The target was a bacterial DUF3630 family protein.

Target sequence: MSGLKNILFSDKPGKPLEVDICAVPGWDGFDKLIQFLKNEYSVEIINCIDGPDARRWTLKAEGQEFELRHEDPYGNSLVAPTSASESIVRKIALDLEKRLAHLR

Starting nanobody binder: QVQLQESGGGLVQPGGSLRLSCAASGSISNILNVGWYRQTPGNQRELVATIVADVYIYYADSLKGRFTISRENAENTVYLQMNSLKPEDTAIYYCKYSLLIAIFEDTDYWGQGTQVTVSS

Computed backbone of the complex, before any changes:
Amino acid sequence: MSGLKNILFSDKPGKPLEVDICAVPGWDGFDKLIQFLKNEYSVEIINCIDGPDARRWTLKAEGQEFELRHEDPYGNSLVAPTSASESIVRKIALDLEKRLAHLR
Amino acid sequence: QVQLQESGGGLVQPGGSLRLSCAASGSISNILNVGWYRQTPGNQRELVATIVADVYIYYADSLKGRFTISRENAENTVYLQMNSLKPEDTAIYYCKYSLLIAIFEDTDYWGQGTQVTVSS
């Protein structure tokens, strides 16, 4: 968890859009994010890869695939692997920011 | 409130099998994970198996494929099928449900445990 920021966007040229969900850190936070996405966006879980210090789950919503990732020590992030999936990732990120702002 | 009741434990010979059940009563929704833990005297509870997001199943490495977790959604019951039992499997077995109770807030419910004893 960062001090003042809930969500950080990493939108660099030539790289996939990545959004760090700073306010929901950790291995257990990943599970909560999955349940949020299932509840609010009816995501379909396409693939799950968990290692000893990382997780990479492929999800589908609104016809687009995107990823929720966990990497120790960095935390949880949403990743849009293609430009087509950036719209759903940005939508989710802004929704999370709004909801997390209510918790502060 | 959620109440958990384990059953199916008992005394069994080495190489035998048992099927543990954990029935949940109350309003069950927003399950983060559900699973089984075990504890021997003087030691911490250790994970045996868990189901995450109703899709992903973890097993402790030490089980070597001898145990299978499954869940019956319509009956709010989780099972642990234990095969090829060994004396080192002797423990109190607990079920746990972790539920999401508000956005990003969770709570755990534990059963009271069922004894499994593997002895010749």
């Amino acid at each position: 968890m960062s001090g003042l920021k809930n969500i950080l966007f990493s939108d660099k040229p030539g790289k996939p859009l990545e959004v760090d969900i700073c306010a929901v850190p950790g291995w257990d936070g990943f599970d909560k994010l999955i349940q949020f996405l299932k509840n609010e966006y009816s995501v379909e879980i396409i693939n799950c890869i968990d290692g000893p210090d990382a997780r990479r789950w492929t999800l589908k919503a609104e016809g687009q695939e995107f990823e929720l990732r966990h990497e120790d020590p960095y935390g949880n992030s949403l990743v849009a692997p293609t430009s087509a999936s950036e719209s759903i990732v940005r939508k989710i990120a802004l929704d999370l920011e709004k909801r997390l702002a209510h918790l502060r | 409130q959620v109440q958990l009741q384990e059953s199916g434990g008992g005394l069994v010979q080495p190489g035998g099998s048992l099927r543990l059940s954990c029935a949940a009563s109350g309003s069950i929704s927003n399950i983060l994970n559900v699973g089984w833990y075990r504890q021997t005297p003087g030691n911490q509870r250790e994970l045996v198996a868990t189901i995450v997001a109703d899709v992903y199943i973890y097993y402790a490495d030490s089980l070597k494929g001898r145990f299978t977790i499954s869940r019956e959604n319509a009956e709010n019951t989780v099972y642990l099928q234990m095969n090829s039992l060994k004396p080192e499997d002797t423990a109190i077995y607990y079920c746990k449900y972790s539920l999401l109770i508000a956005i990003f807030e969770d709570t755990d419910y534990w059963g009271q445990g069922t004894q499994v004893t593997v002895s010749s």

All structures and all effects on binding described here were computed predictions, not measurements.

## Trial 1: L32D/L100Q

The predicted outcome of L32D/L100Q was a large loss of binding to the target. In the starting binder, Leu32 in CDR1 and Leu100 in CDR3 both lay against the target's Lys32 and Gln35. Those target residues have polar tips but carbon-rich stems, which leucine probably covered better than a polar replacement could. The variant could not be placed reliably, and the starting design remained the running best.

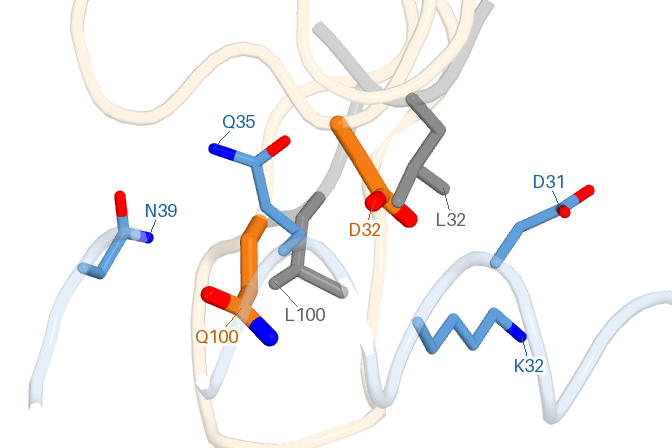
L32D/L100Q beside target Asp31, Lys32, Gln35 and Asn39, with old side chains gray, new ones orange and target residues blue. These views use one predicted model apiece and draw its polar contacts as dashes; the text goes by what most predictions agree on, which may be fewer bonds.

## Trial 2: D54Q/Y58D

With D54Q/Y58D, the binder was predicted to hold the target much less firmly. In its CDR2, Asp54 had only grazed target Lys38, and Tyr58 had made no steady contact. A new carboxylate at position 58 may have been repelled by target Asp50, but no dependable structure showed this. The pair was dropped.

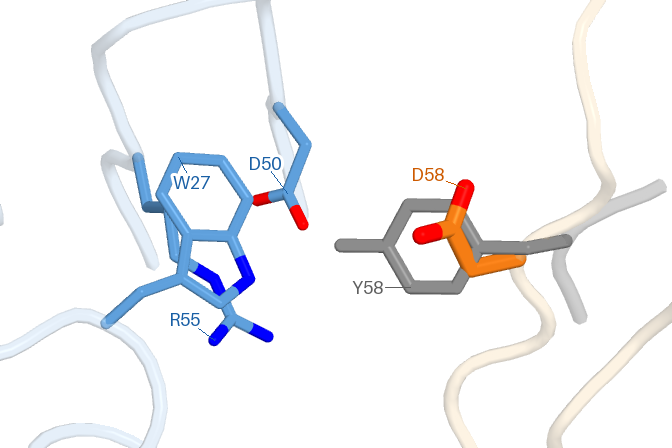
Y58D near target Trp27, Asp50 and Arg55.

## Trial 3: D106E

Where D106E was made, the binder's computed affinity slipped. Its CDR3 residue Asp106 had rested against target Lys32 and formed a salt bridge with it. Glutamate kept the charge, so its extra length may have fitted poorly, although its placement was uncertain. Aspartate stayed in the running best.

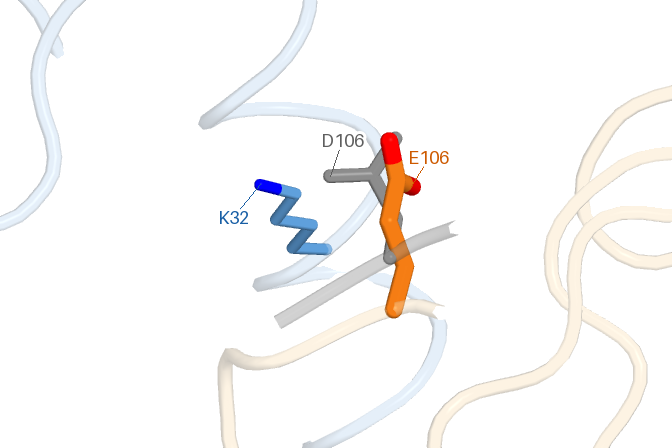
D106E beside target Lys32.

## Trial 4: Y58V/L100V

Y58V/L100V made the binder's predicted binding far worse. Of these binder positions, only Leu100 had steadily touched the target, and the shorter valine may have failed to reach across target Lys32 and Gln35. With two changes and no reliable complex, the loss could not be apportioned, and neither was kept.

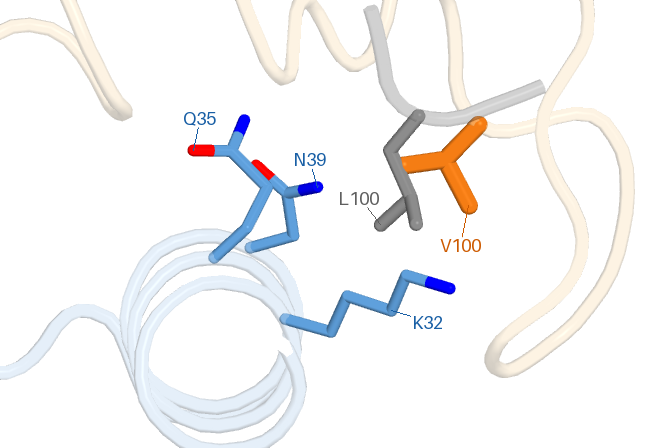
L100V with target Lys32, Gln35 and Asn39.

## Trial 5: L100I

The L100I variant was expected to bind the target worse. Isoleucine matches leucine in size and hydrophobicity but branches closer to the backbone. No clear binding geometry emerged, yet this single change suggested that the surface at target Lys32 and Gln35 was sensitive to shape. The binder retained Leu100.

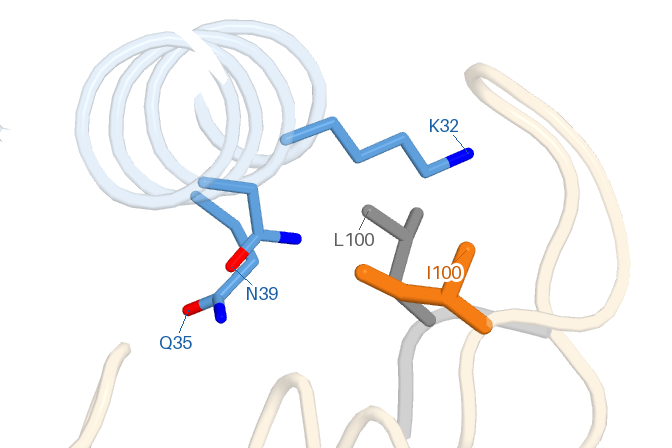
L100I with target Lys32, Gln35 and Asn39.

## Trial 6: Y56R

Following Y56R, the modelled complex was about equally stable. Binder Tyr56 in CDR2 had lain against target Cys48, Asp50 and Trp57. Arginine kept the Trp57 contact and formed a salt bridge with Asp50, but no longer covered Cys48. The charge pairing perhaps just offset the lost packing, and the running best was unchanged.

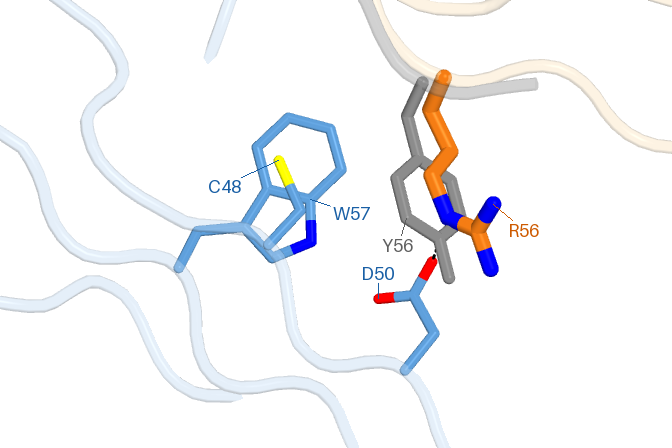
Y56R beside target Cys48, Asp50 and Trp57.

## Trial 7: V52I/Y56F

The computed outcome of V52I/Y56F was a loss of binding. Binder Val52 in CDR2 had only brushed target Asp31, Arg55 and Trp57. Isoleucine added bulk there, while phenylalanine removed the hydroxyl from the binder ring beside target Asp50. Either could have mattered, and the variant's uncertain placement left the cause open. Neither was carried forward.

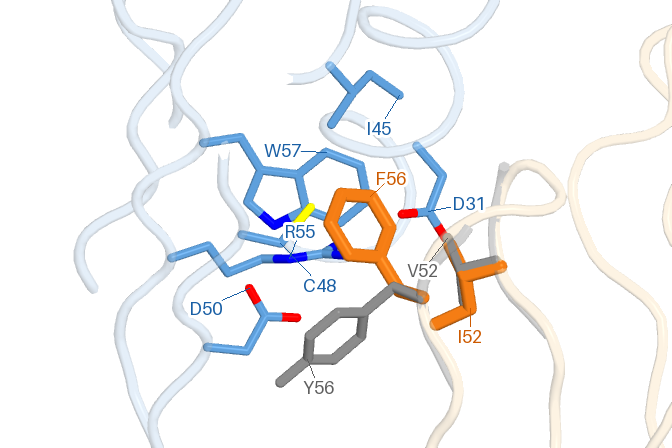
V52I/Y56F laid onto the earlier design's pose, with target Asp31, Cys48, Asp50, Arg55 and Trp57.

## Trial 8: N30Q/I31N

With N30Q/I31N, the modelled binder held the target far less firmly. In its CDR1, Asn30 had hydrogen-bonded to target Asn39, and Ile31 had lightly touched target Gln35. A longer amide may have misaligned the hydrogen bond, or losing isoleucine may have unsettled the loop. No convincing complex was found, and both changes were discarded.

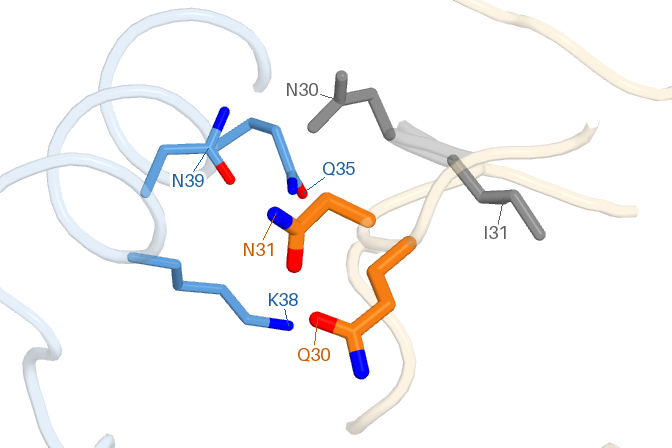
N30Q/I31N superimposed on the earlier design's pose, near target Gln35, Lys38 and Asn39.

## Trial 9: V52E/F104M

Where V52E/F104M was made, predicted affinity fell steeply. Binder Phe104 in CDR3 had nestled among the target's Val24, Lys32, Leu33, Phe36, Leu96 and Leu100. Flexible methionine probably filled this largely hydrophobic pocket less well, while glutamate at binder position 52 would have brought a like charge near target Asp31. Without a trustworthy structure both remained possible causes, and the running best stood.

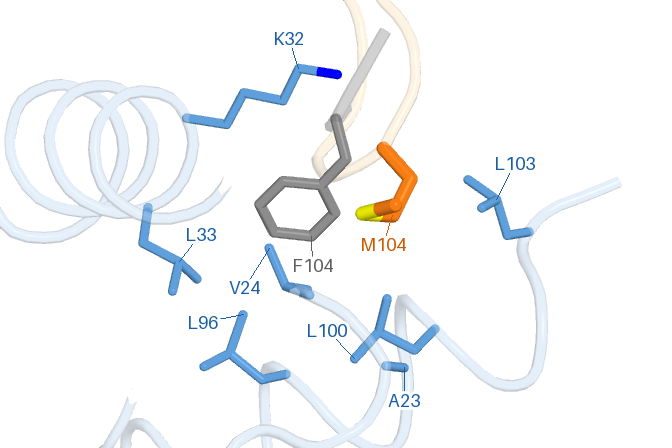
F104M among the target's Val24, Lys32, Leu33, Leu96, Leu100 and Leu103.

## Trial 10: L32D/A53S

L32D/A53S made the binder's computed binding much worse. Its CDR2 residue Ala53 had sat against target Trp57 and made a backbone hydrogen bond to target Lys38. Serine could in principle keep that bond, but added polarity beside the ring. This second loss involving L32D hinted that an acid near target Asp31 was unfavorable, though the change was never isolated. The variant had no well-defined placement and was set aside.

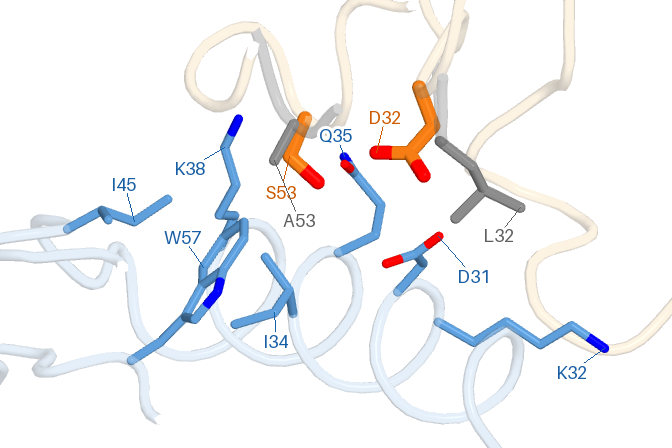
L32D/A53S laid onto the earlier design's pose, with target Asp31, Lys32, Gln35, Lys38 and Trp57.

## Trial 11: V55T/Y58R

The V55T/Y58R variant was predicted to bind about equally well. Binder Val55 in CDR2 had packed against target Ile45 and Trp57, whereas the more polar threonine merely skimmed Ile45. Binder Arg58 gained faint contact with target Trp27 and Asp50. A loss and a gain may have cancelled, or both changes may have mattered little. The starting design remained the running best.

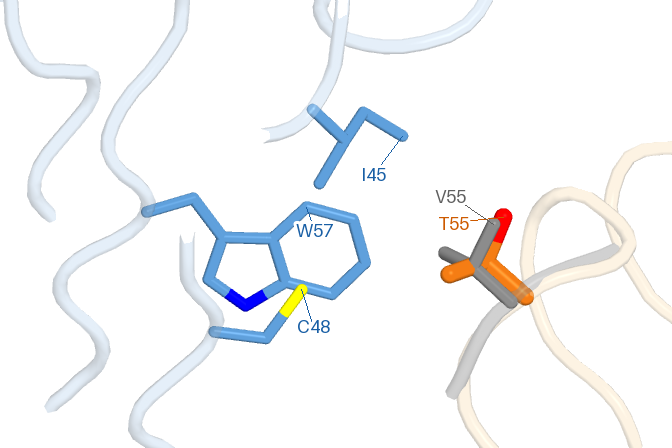
V55T beside target Ile45, Cys48 and Trp57.

## Trial 12: F104Y

Following F104Y, the complex was predicted to be far less stable. The only addition was a hydroxyl on the binder ring that had occupied the target's hydrophobic pocket. Although the variant could not be positioned with confidence, the pocket probably lacked either room or a hydrogen-bonding partner for that group. Phenylalanine was retained.

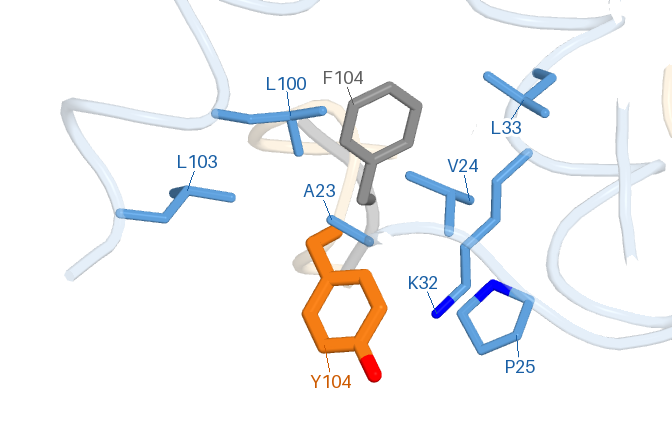
F104Y among the target's Ala23, Val24, Pro25, Lys32, Leu33, Leu100 and Leu103.

## Trial 13: Y56L

The predicted outcome of Y56L was a gain in binding. Leucine touched target Cys48, Asp50 and Trp57, just as tyrosine had, and elsewhere binder Leu32 gained contact with target Asp31. The unchanged partners at position 56 did not explain the gain, but a compact nonpolar side chain may have let the binder settle better than a ring or a long arginine did. This variant became the running best.

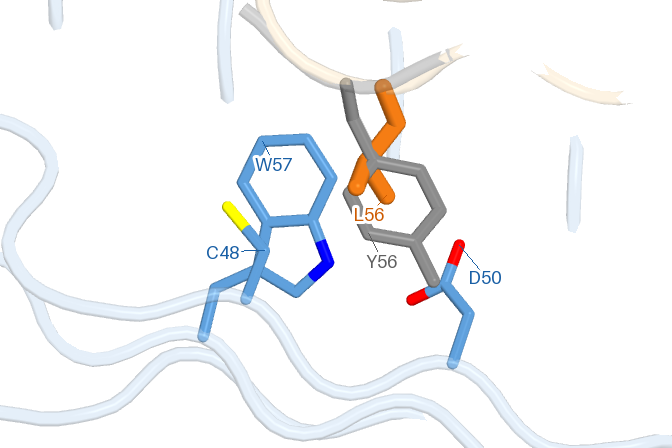
Y56L beside target Cys48, Asp50 and Trp57.

## Trial 14: Y58K

With Y58K, the binder was expected to hold the target much more firmly. In the running best, which now carried Y56L, binder Tyr58 had leaned on target Asp50 and hydrogen-bonded to it. Lysine kept the packing and formed a salt bridge, which apparently outweighed the nearby positive charge of target Arg55.

Charge alone was probably not enough, since arginine at this position had formed no such bridge, albeit in a binder with Thr55 and Tyr56. Y58K was carried forward with Y56L.

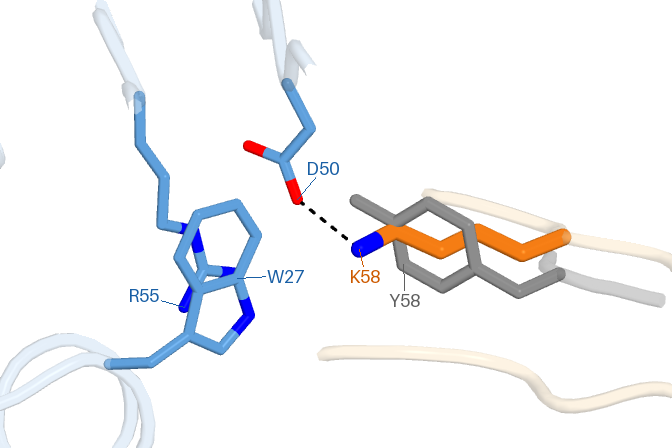
Y58K near target Trp27, Asp50 and Arg55.

## Trial 15: L100W

Where L100W was made, the binder's modelled affinity dropped sharply. Its Leu100 had still been lying across target Lys32 and Gln35, and the tryptophan variant found no reliable fit. The large ring was probably too bulky. Together with the glutamine, valine and isoleucine variants, this suggested a preference for leucine's particular shape, and the change was dropped.

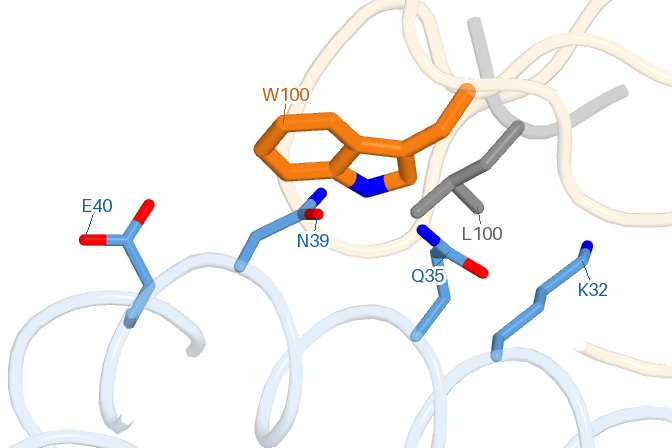
L100W with target Lys32, Gln35, Asn39 and Glu40.

## Trial 16: I103L/D106S

I103L/D106S made the binder's predicted binding better. In its CDR3, leucine at position 103 kept isoleucine's contacts with the target's Phe36, Arg99 and Leu103. Serine at position 106 gave up the salt bridge and scarcely reached target Lys32, while binder Phe104 gained a backbone hydrogen bond to that lysine.

A smaller residue at 106 may have let the loop seat more closely, which would fit the loss with the longer glutamate, but neither change was tried alone. Both joined the running best.

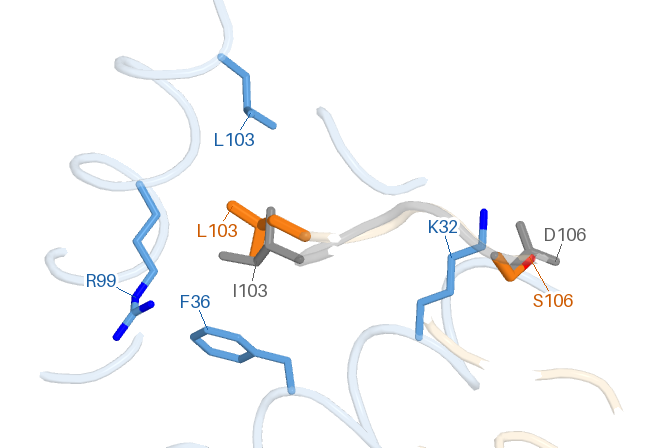
I103L/D106S with the target's Lys32, Phe36, Arg99 and Leu103.

## The final design and the target's preferences

The overall best design carried Y56L/Y58K/I103L/D106S. Its interface was confidently modelled, and it was predicted to bind far better than the starting design.

Final sequence: QVQLQESGGGLVQPGGSLRLSCAASGSISNILNVGWYRQTPGNQRELVATIVADVLIKYADSLKGRFTISRENAENTVYLQMNSLKPEDTAIYYCKYSLLIALFESTDYWGQGTQVTVSS

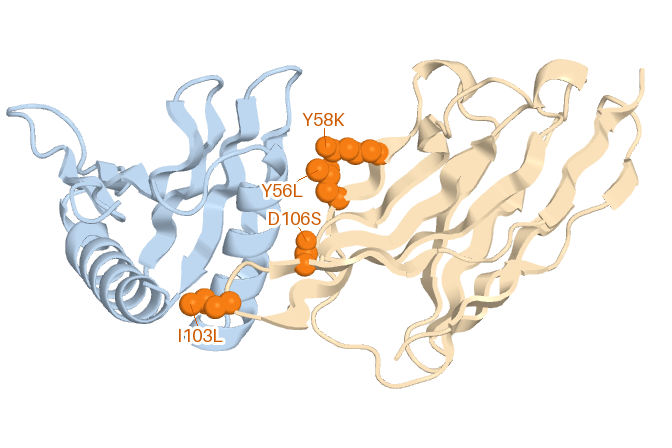
The whole final complex, with the target pale blue, the binder pale orange and side chains that differ from the start as orange spheres.

Against the target's helices, the predictions favored closely fitting nonpolar side chains on the binder: Phe104 in the hydrophobic pocket, an aliphatic residue at 103 beside it, and Leu32 and Leu100 over target Lys32 and Gln35. Binder Asn30 supplied a hydrogen bond to target Asn39. The salt bridge from binder position 106 was dispensable, at least when serine arrived together with I103L.

Against the target's strands, they favored a compact leucine at binder position 56 and a lysine at 58 to pair with target Asp50. The binder's small nonpolar Val52, Ala53 and Val55 gathered around target Trp57, with Ala53 also making a backbone hydrogen bond to target Lys38.

The predictions disfavored a hydroxyl on the binder's ring at 104, earlier branching or extra bulk at 100, and a longer acid at 106. Acids at binder positions 32, 52 and 58, and changes at 30 and 31, also looked best avoided, although that evidence came only from paired changes.